# Nanobody swaps against a Burkholderiales methyltransferase

A tryptophan on a strand stood out in a site otherwise built from helices and a short loop. It belonged to the target, peptide chain release factor N(5)-glutamine methyltransferase from Burkholderiales. The binder was a 124-residue nanobody (VHH).

Target sequence: MTLLKDLLADPGLPRLEARMLAEHVLGRSRAWLLAHDTDPVEPAHEAAWRQLAARRLAGEPMAYLLGGREFMGHWYALTPDVLIPRPDTELLVETALHWLQGRAAPRVLDLGTGSGAIAVSVALGCPQAEVTATDLSAAALAVAEGNAQRLGARGFEPRGALTDENDGLAALARIAGGAPGRL

Starting nanobody: QVQLQESGGGLVQAGGSLRLSCAASGRTFNIFLIGWFRQAPGKEREFVATVLWDSTDAVYADFVKGRFTLSRDNAKNMVYLQMNSLKPEDTAVYYCGADVRTYSGRPPTIKEYWGQGTQVTVSS

Predicted structure:
Amino acid sequence: MTLLKDLLADPGLPRLEARMLAEHVLGRSRAWLLAHDTDPVEPAHEAAWRQLAARRLAGEPMAYLLGGREFMGHWYALTPDVLIPRPDTELLVETALHWLQGRAAPRVLDLGTGSGAIAVSVALGCPQAEVTATDLSAAALAVAEGNAQRLGARGFEPRGALTDENDGLAALARIAGGAPGRL
Amino acid sequence: QVQLQESGGGLVQAGGSLRLSCAASGRTFNIFLIGWFRQAPGKEREFVATVLWDSTDAVYADFVKGRFTLSRDNAKNMVYLQMNSLKPEDTAVYYCGADVRTYSGRPPTIKEYWGQGTQVTVSS
């Protein structure tokens, strides 16, 4: 019978990471874990924790194991279909928001949006902006759209890349004339 | 919202085999853990087999003793339980259950989803 404290003190992982995985697997706060550290762990939860721990030891980033990370004060869902937003990318968002101040209805394009971290953060910080986010990967756009919906980003528009004409950026930059305008 | 639908239950003689199926639909990208549980009359629901949604490595209850195998078809969002060498003690309603993680902060919010159950009856 494995107790919660046995996972938290597992010598294979740094204590912070062992705790973060346990919080994730059990859906409980740090305070709850400390108060219940002598509780037995259900076999399915122990197995999940050990599988995630093994993946961590093999080099998988914590953000993928946890299914997300904090960026610009918001939790963004992440899968391996998207890159993990780097902390220094927050400076880019802060700079963009500074440049957008005072503009009535700015239009912003985020090429290769991945998780949507930049586009969604801009839309949240500048609600008057019309933000279009593109990615070649349909899986990435699904992640970005989920983040936008969950965080309540208004003015966010995900768009797939078209490769049937002129391949690449030219297709992305072209909004069909005569066809319904798209943003 | 996740919907789970089981099928494949039935009546079988001891020593026989059955294959249970669970179709997952809806917002399945948030599933963290999925698997099979069972409840015999007058008993509490018990763990049978589970797997992480992004993994193929299943965990089994001790009473399974290699007789059951959990597998997945990720493209179809299907989870299967192959049950071999069935015993009368395996008679129960079998439920597909999923554990969903959603974040509005840390820790995640957990929500459990269950299918309607499928009856497995093993005659002696």

All structures and outcomes here were computed, and none was measured experimentally. Numbering runs sequentially along each chain and follows no antibody scheme. Each variant was made from the best design so far, initially the starting nanobody.

## D54S

Binder D54, in CDR2, formed a salt bridge with target R55 and was swapped for serine. With the binder carrying D54S, predicted affinity fell sharply. The variant could not be placed reliably on the target and was dropped. Serine can hydrogen bond but has no charge, so losing the attraction to arginine was the likely cause.

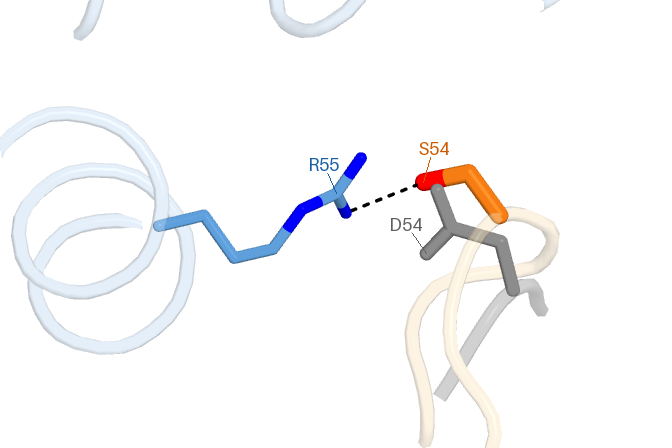
D54S beside target R55, with the old side chain in gray, the new one in orange and the target in blue. These views use one predicted model apiece and draw its polar contacts as dashes; the text follows the consensus of the predictions, so the two can differ.

## T50Y

Binder T50, in CDR2, only grazed target A44. Tyrosine was tried there, and modelled binding dropped steeply. No dependable binding geometry emerged, and threonine stayed. There was probably too little room for an aromatic ring so near the target helix.

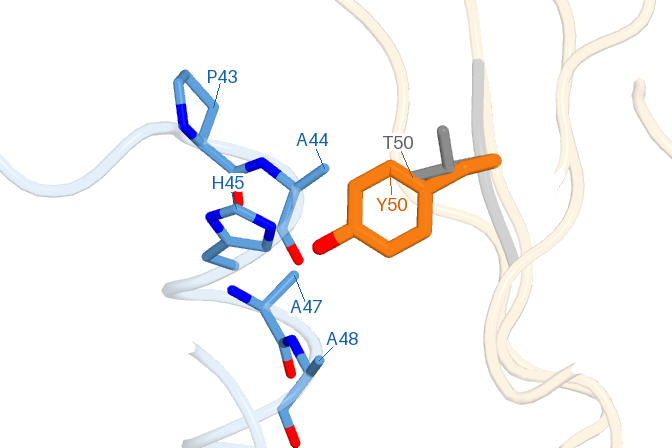
T50Y laid onto the earlier design's pose, with target P43, A44, H45, A47 and A48.

## F32L+I110Y

Binder F32 in CDR1 rested against target H24 and V25, while I110 in CDR3 lay against target L26 and G27. Swapping them for leucine and tyrosine greatly weakened predicted affinity. The complex became uncertain and the pair was discarded. Either the lost ring at 32 or the added bulk at 110 could have spoiled the fit.

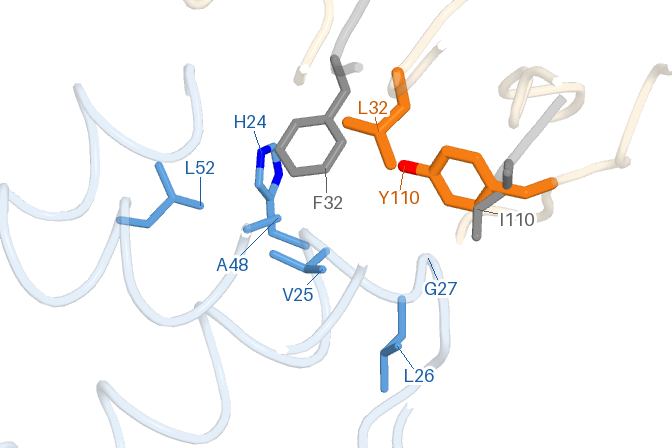
F32L+I110Y with target H24, V25, L26, G27, A48 and L52.

## F32W+D54L

This variant enlarged the binder ring that met target H24 and V25, and put leucine in place of the aspartate paired with target R55. Against the best design so far, the computed outcome was strongly negative for binding. The placement was unreliable and neither swap was kept. Given D54S, the missing charge may have been enough, so tryptophan could not be judged separately.

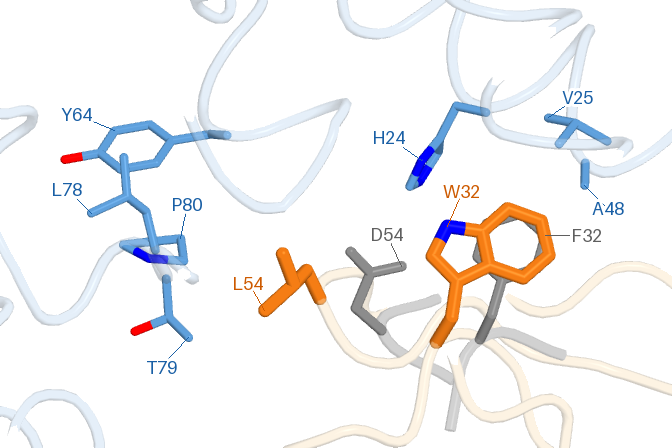
F32W+D54L with target residues including H24, V25 and A48.

## D54G

Glycine removed the binder side chain that bridged to target R55. In the model, D54G behaved as a badly compromised binder, with no trustworthy position on the target, and it was set aside. Extra flexibility in CDR2 may have contributed, but the loss shared with D54S was the negative charge.

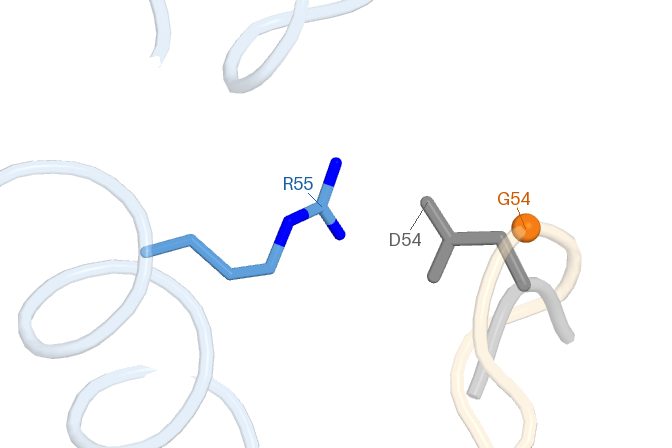
D54G beside target R55.

## L52N

Binder L52, in CDR2, sat against target Q51 and the target's own L52. According to the prediction, asparagine there made the binder far worse at holding the target. The binding mode was left unresolved, and leucine stayed. Asparagine is similar in size but polar, which suggested that this patch of helix needed a hydrophobic partner.

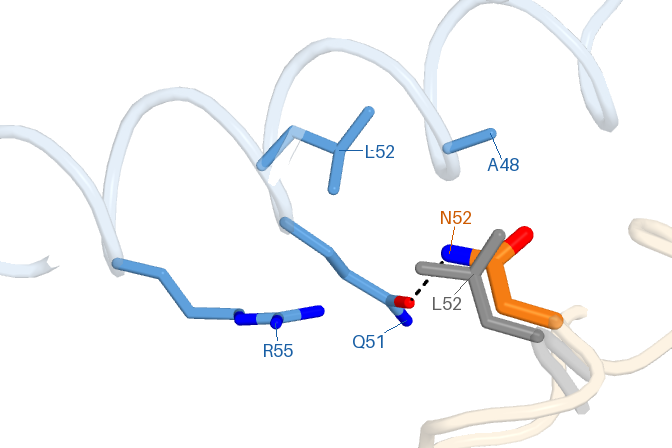
Binder L52N with target A48, Q51, L52 and R55.

## F32Q+D57N+P108L

Binder F32 covered target H24 and V25, D57 in CDR2 made a backbone hydrogen bond to target Q51, and P108 in CDR3 brushed target G27. With glutamine, asparagine and leucine in their places, expected affinity fell a long way. No reliable complex was obtained and the swaps were dropped. A polar amide seemed a poor substitute for the ring, though the lost charge or lost proline could also have mattered.

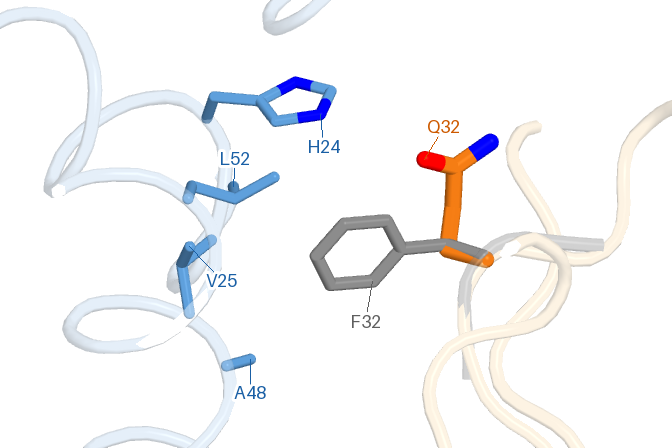
F32Q laid onto the earlier design's pose, with target H24, V25, A48 and L52.

## T50S+R106P

Binder T50 made slight contact with target A44, and R106 in CDR3 leaned on target W75, the strand tryptophan. Serine and proline were tried together, and binding rose in the model. This became the best design so far.

S50 still grazed target A44 and P106 still lay against target W75, while binder R101 lost its hydrogen bond to the backbone of target H24. The contacts did not explain the gain. Proline can sit well on an indole ring and may have stiffened CDR3, but neither swap was tested alone.

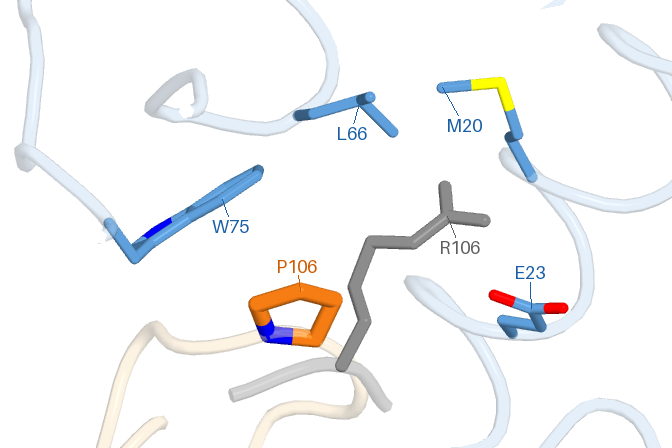
R106P with target M20, E23, L66 and W75.

## D54Q+D57Y

Two CDR2 aspartates were replaced: D54, the partner of target R55, and D57, with its backbone hydrogen bond to target Q51. The pair severely weakened predicted affinity. The variant had no convincing placement and was rejected. Glutamine is polar but neutral, consistent with a need for charge at 54, while the effect of tyrosine remained unknown.

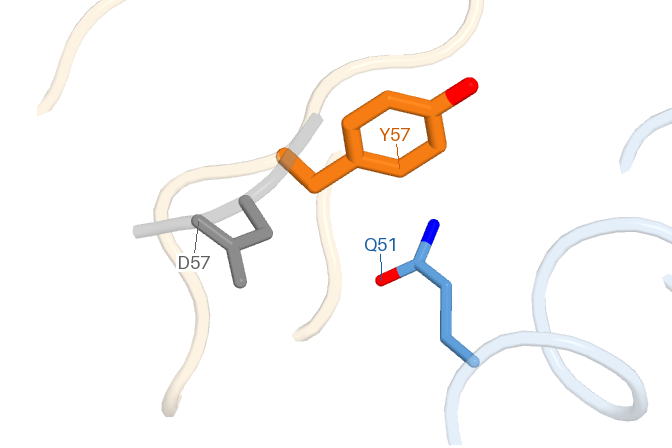
D57Y beside target Q51.

## N30S

Binder N30, in CDR1, had no lasting contact with the target. N30S was computed against the best design so far, and the outcome was positive for binding, so it was carried forward.

Serine made no steady contact either, but binder R101 regained its hydrogen bond to the backbone of target H24. The benefit was probably indirect, perhaps through the way CDR1 settled beside CDR3.

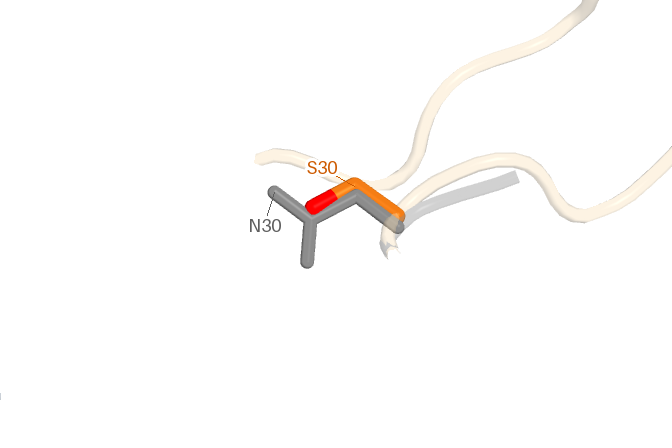
N30S, with no target residue near enough to be drawn.

## R101H+P106L+P107I

In CDR3, R101 lay against target H24 and hydrogen bonded to its backbone and side chain, P106 met target W75, and P107 met target S29. With histidine, leucine and isoleucine there, the variant behaved in the model as roughly equivalent to the best design so far. It was not adopted.

H101 kept the backbone bond and the packing, L106 spread across target E70, H74 and W75, and I107 only skimmed target S29. Binder Y103 and I110 gained contact with target W75 and L26 respectively, while binder S104 lost a hydrogen bond to target W75 and binder P108 lost its packing with target G27. The gains and losses appeared to cancel.

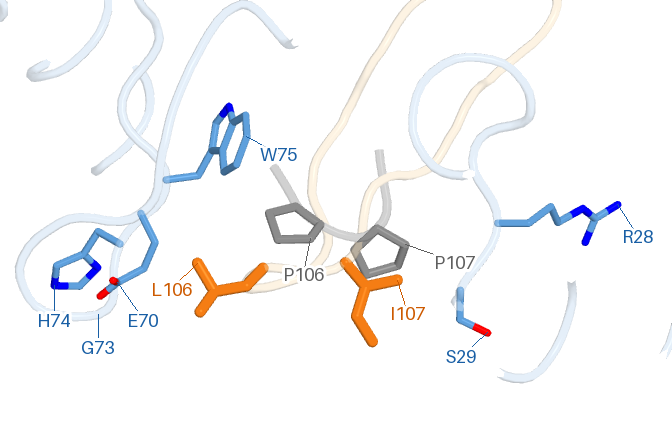
P106L+P107I with target R28, S29, E70, G73, H74 and W75.

## D54Y+Y103D+I110L

Binder D54 paired with target R55, Y103 in CDR3 lightly met target W75 and R150, and I110 rested on target G27. According to the prediction, the three swaps made the binder much worse at holding the target. Its position became uncertain and all were discarded. Removing the salt bridge was again a plausible cause, leaving the CDR3 swaps unjudged.

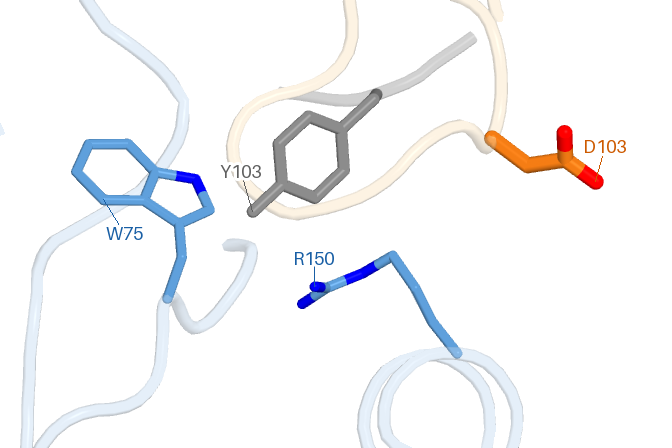
Y103D laid onto the earlier design's pose, with target W75 and R150.

## L33S+D57E+P108L

Binder L33 in CDR1 nestled against target A44 and A48, D57 held its backbone bond to target Q51, and P108 now lay across target E23, H24 and G27. When the binder carried L33S+D57E+P108L, predicted affinity plunged. No dependable complex resulted and nothing was kept. Serine may have left the alanine patch uncovered, or leucine may have reshaped CDR3. P108L had now appeared in two heavy losses, but never alone.

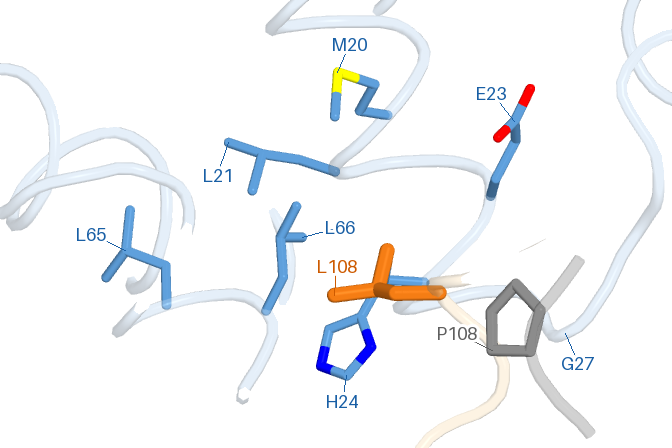
P108L with target residues including E23, H24, G27 and L66.

## L52V+R101A+I110L

Binder L52 contacted target A48, Q51 and L52, R101 hydrogen bonded to target H24, and I110 touched target G27. Valine, alanine and leucine were tried in their places, and modelled binding dropped heavily. The variant could not be positioned with confidence and was abandoned. Valine may have been too short to reach the helix, and alanine lacks arginine's hydrogen-bonding side chain, but the contributions could not be separated.

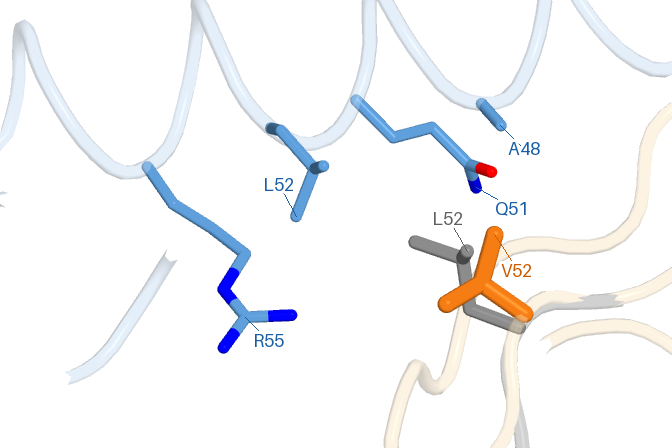
Binder L52V laid onto the earlier design's pose, with target A48, Q51, L52 and R55.

## F29S+D99E+E112Y

Binder D99 in CDR3 hydrogen bonded to target H45, whereas F29 in CDR1 and E112 in CDR3 had no persistent target contact. Together the swaps improved predicted affinity, and the variant became the best design so far.

E99 kept the hydrogen bond and also lay against target H45, Y112 brushed the same histidine, and binder S29 made no steady contact. Binder F32 reached target A48, and binder R101 gained packing and a backbone hydrogen bond at target V25. R101's bond to the target H24 side chain was lost, as was binder S104's to target W75. Glutamate's longer reach may have improved the seating, though the credit belonged to the set.

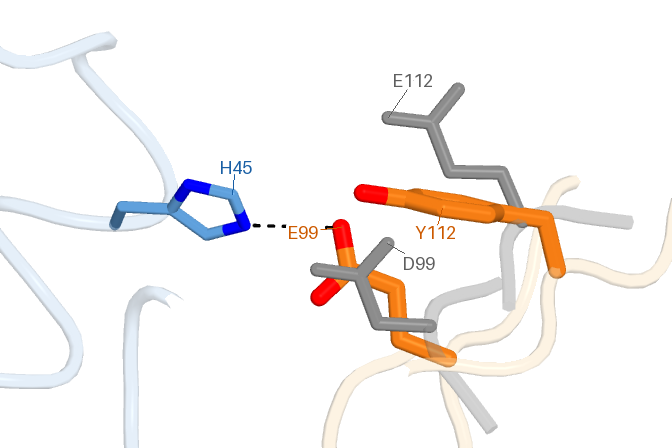
D99E+E112Y around target H45.

## D57P+P106G

Proline replaced binder D57, with its backbone bond to target Q51, and glycine replaced binder P106, which rested on target W75. Compared with the best design so far, the computed result was strongly negative for binding, and both swaps were dropped.

P57 kept the backbone bond and pressed against target Q51, but G106 had no steady contact. The binder shifted, its F32 leaving target A48 and L52, and its L52 leaving target Q51. Glycine probably uncovered the tryptophan and loosened CDR3, although proline may also have strained CDR2.

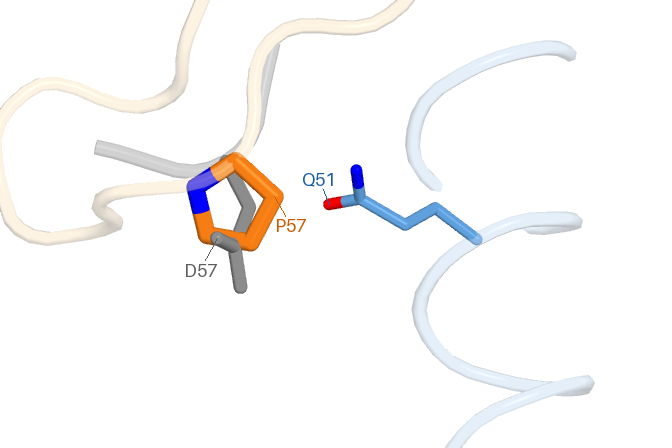
D57P beside target Q51, with the old binder laid onto the new pose.

## S104T

Binder S104, in CDR3, now made only glancing contact with target W75. S104T behaved in the prediction as a binder about equal to the best design so far, and serine was retained. Threonine touched the tryptophan just as lightly, so its extra methyl group apparently found little to engage.

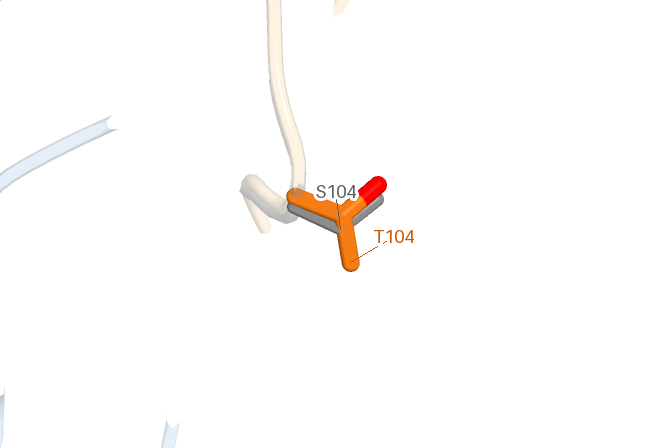
S104T, with no target residue close enough to be shown.

## The resulting design

The best design overall carried F29S+N30S+T50S+D99E+R106P+E112Y. Its predicted binding was far better than that of the starting nanobody, and its interface was modelled with confidence.

Final nanobody: QVQLQESGGGLVQAGGSLRLSCAASGRTSSIFLIGWFRQAPGKEREFVASVLWDSTDAVYADFVKGRFTLSRDNAKNMVYLQMNSLKPEDTAVYYCGAEVRTYSGPPPTIKYYWGQGTQVTVSS

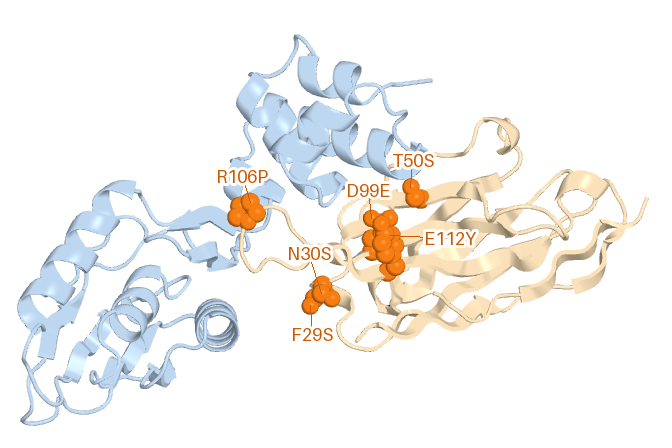
The whole final complex, with the target in pale blue, the binder in pale orange and the side chains that differ from the start as orange spheres.

## What this target wants from a binder

The predictions most clearly favored two CDR2 residues, each tested by single swaps: aspartate at 54 opposite target R55, and leucine at 52 against target A48, Q51 and L52. Every variant that removed the charge at 54 or changed the leucine fared far worse. Position 50 suited a small side chain, serine or threonine. Binder F47 and V59, never varied, covered target P43, A44 and A47.

On the neighboring surface, the favored design placed binder F32 across target H24, V25, A48 and L52, E99 at target H45, and R101 against the backbone of target H24 and V25. Binder Y103 hydrogen bonded to target H24 and joined P106 over target W75, while binder P107, P108 and I110 lined the target stretch from L26 to S29. Evidence here came from combined swaps and was less certain. It suggested a hydrogen-bonding side chain at 101, and one at 106 able to cover the tryptophan, as arginine, proline and leucine all did.

The predictions argued against a neutral residue at 54, a polar one at 52 and a bulky one at 50. More tentatively, they argued against glycine at 106 and against replacing binder F32, L33, D57, P108 or I110. They favored keeping that core intact and adjusting the residues around it, including ones such as binder position 30 that made no steady contact with the target.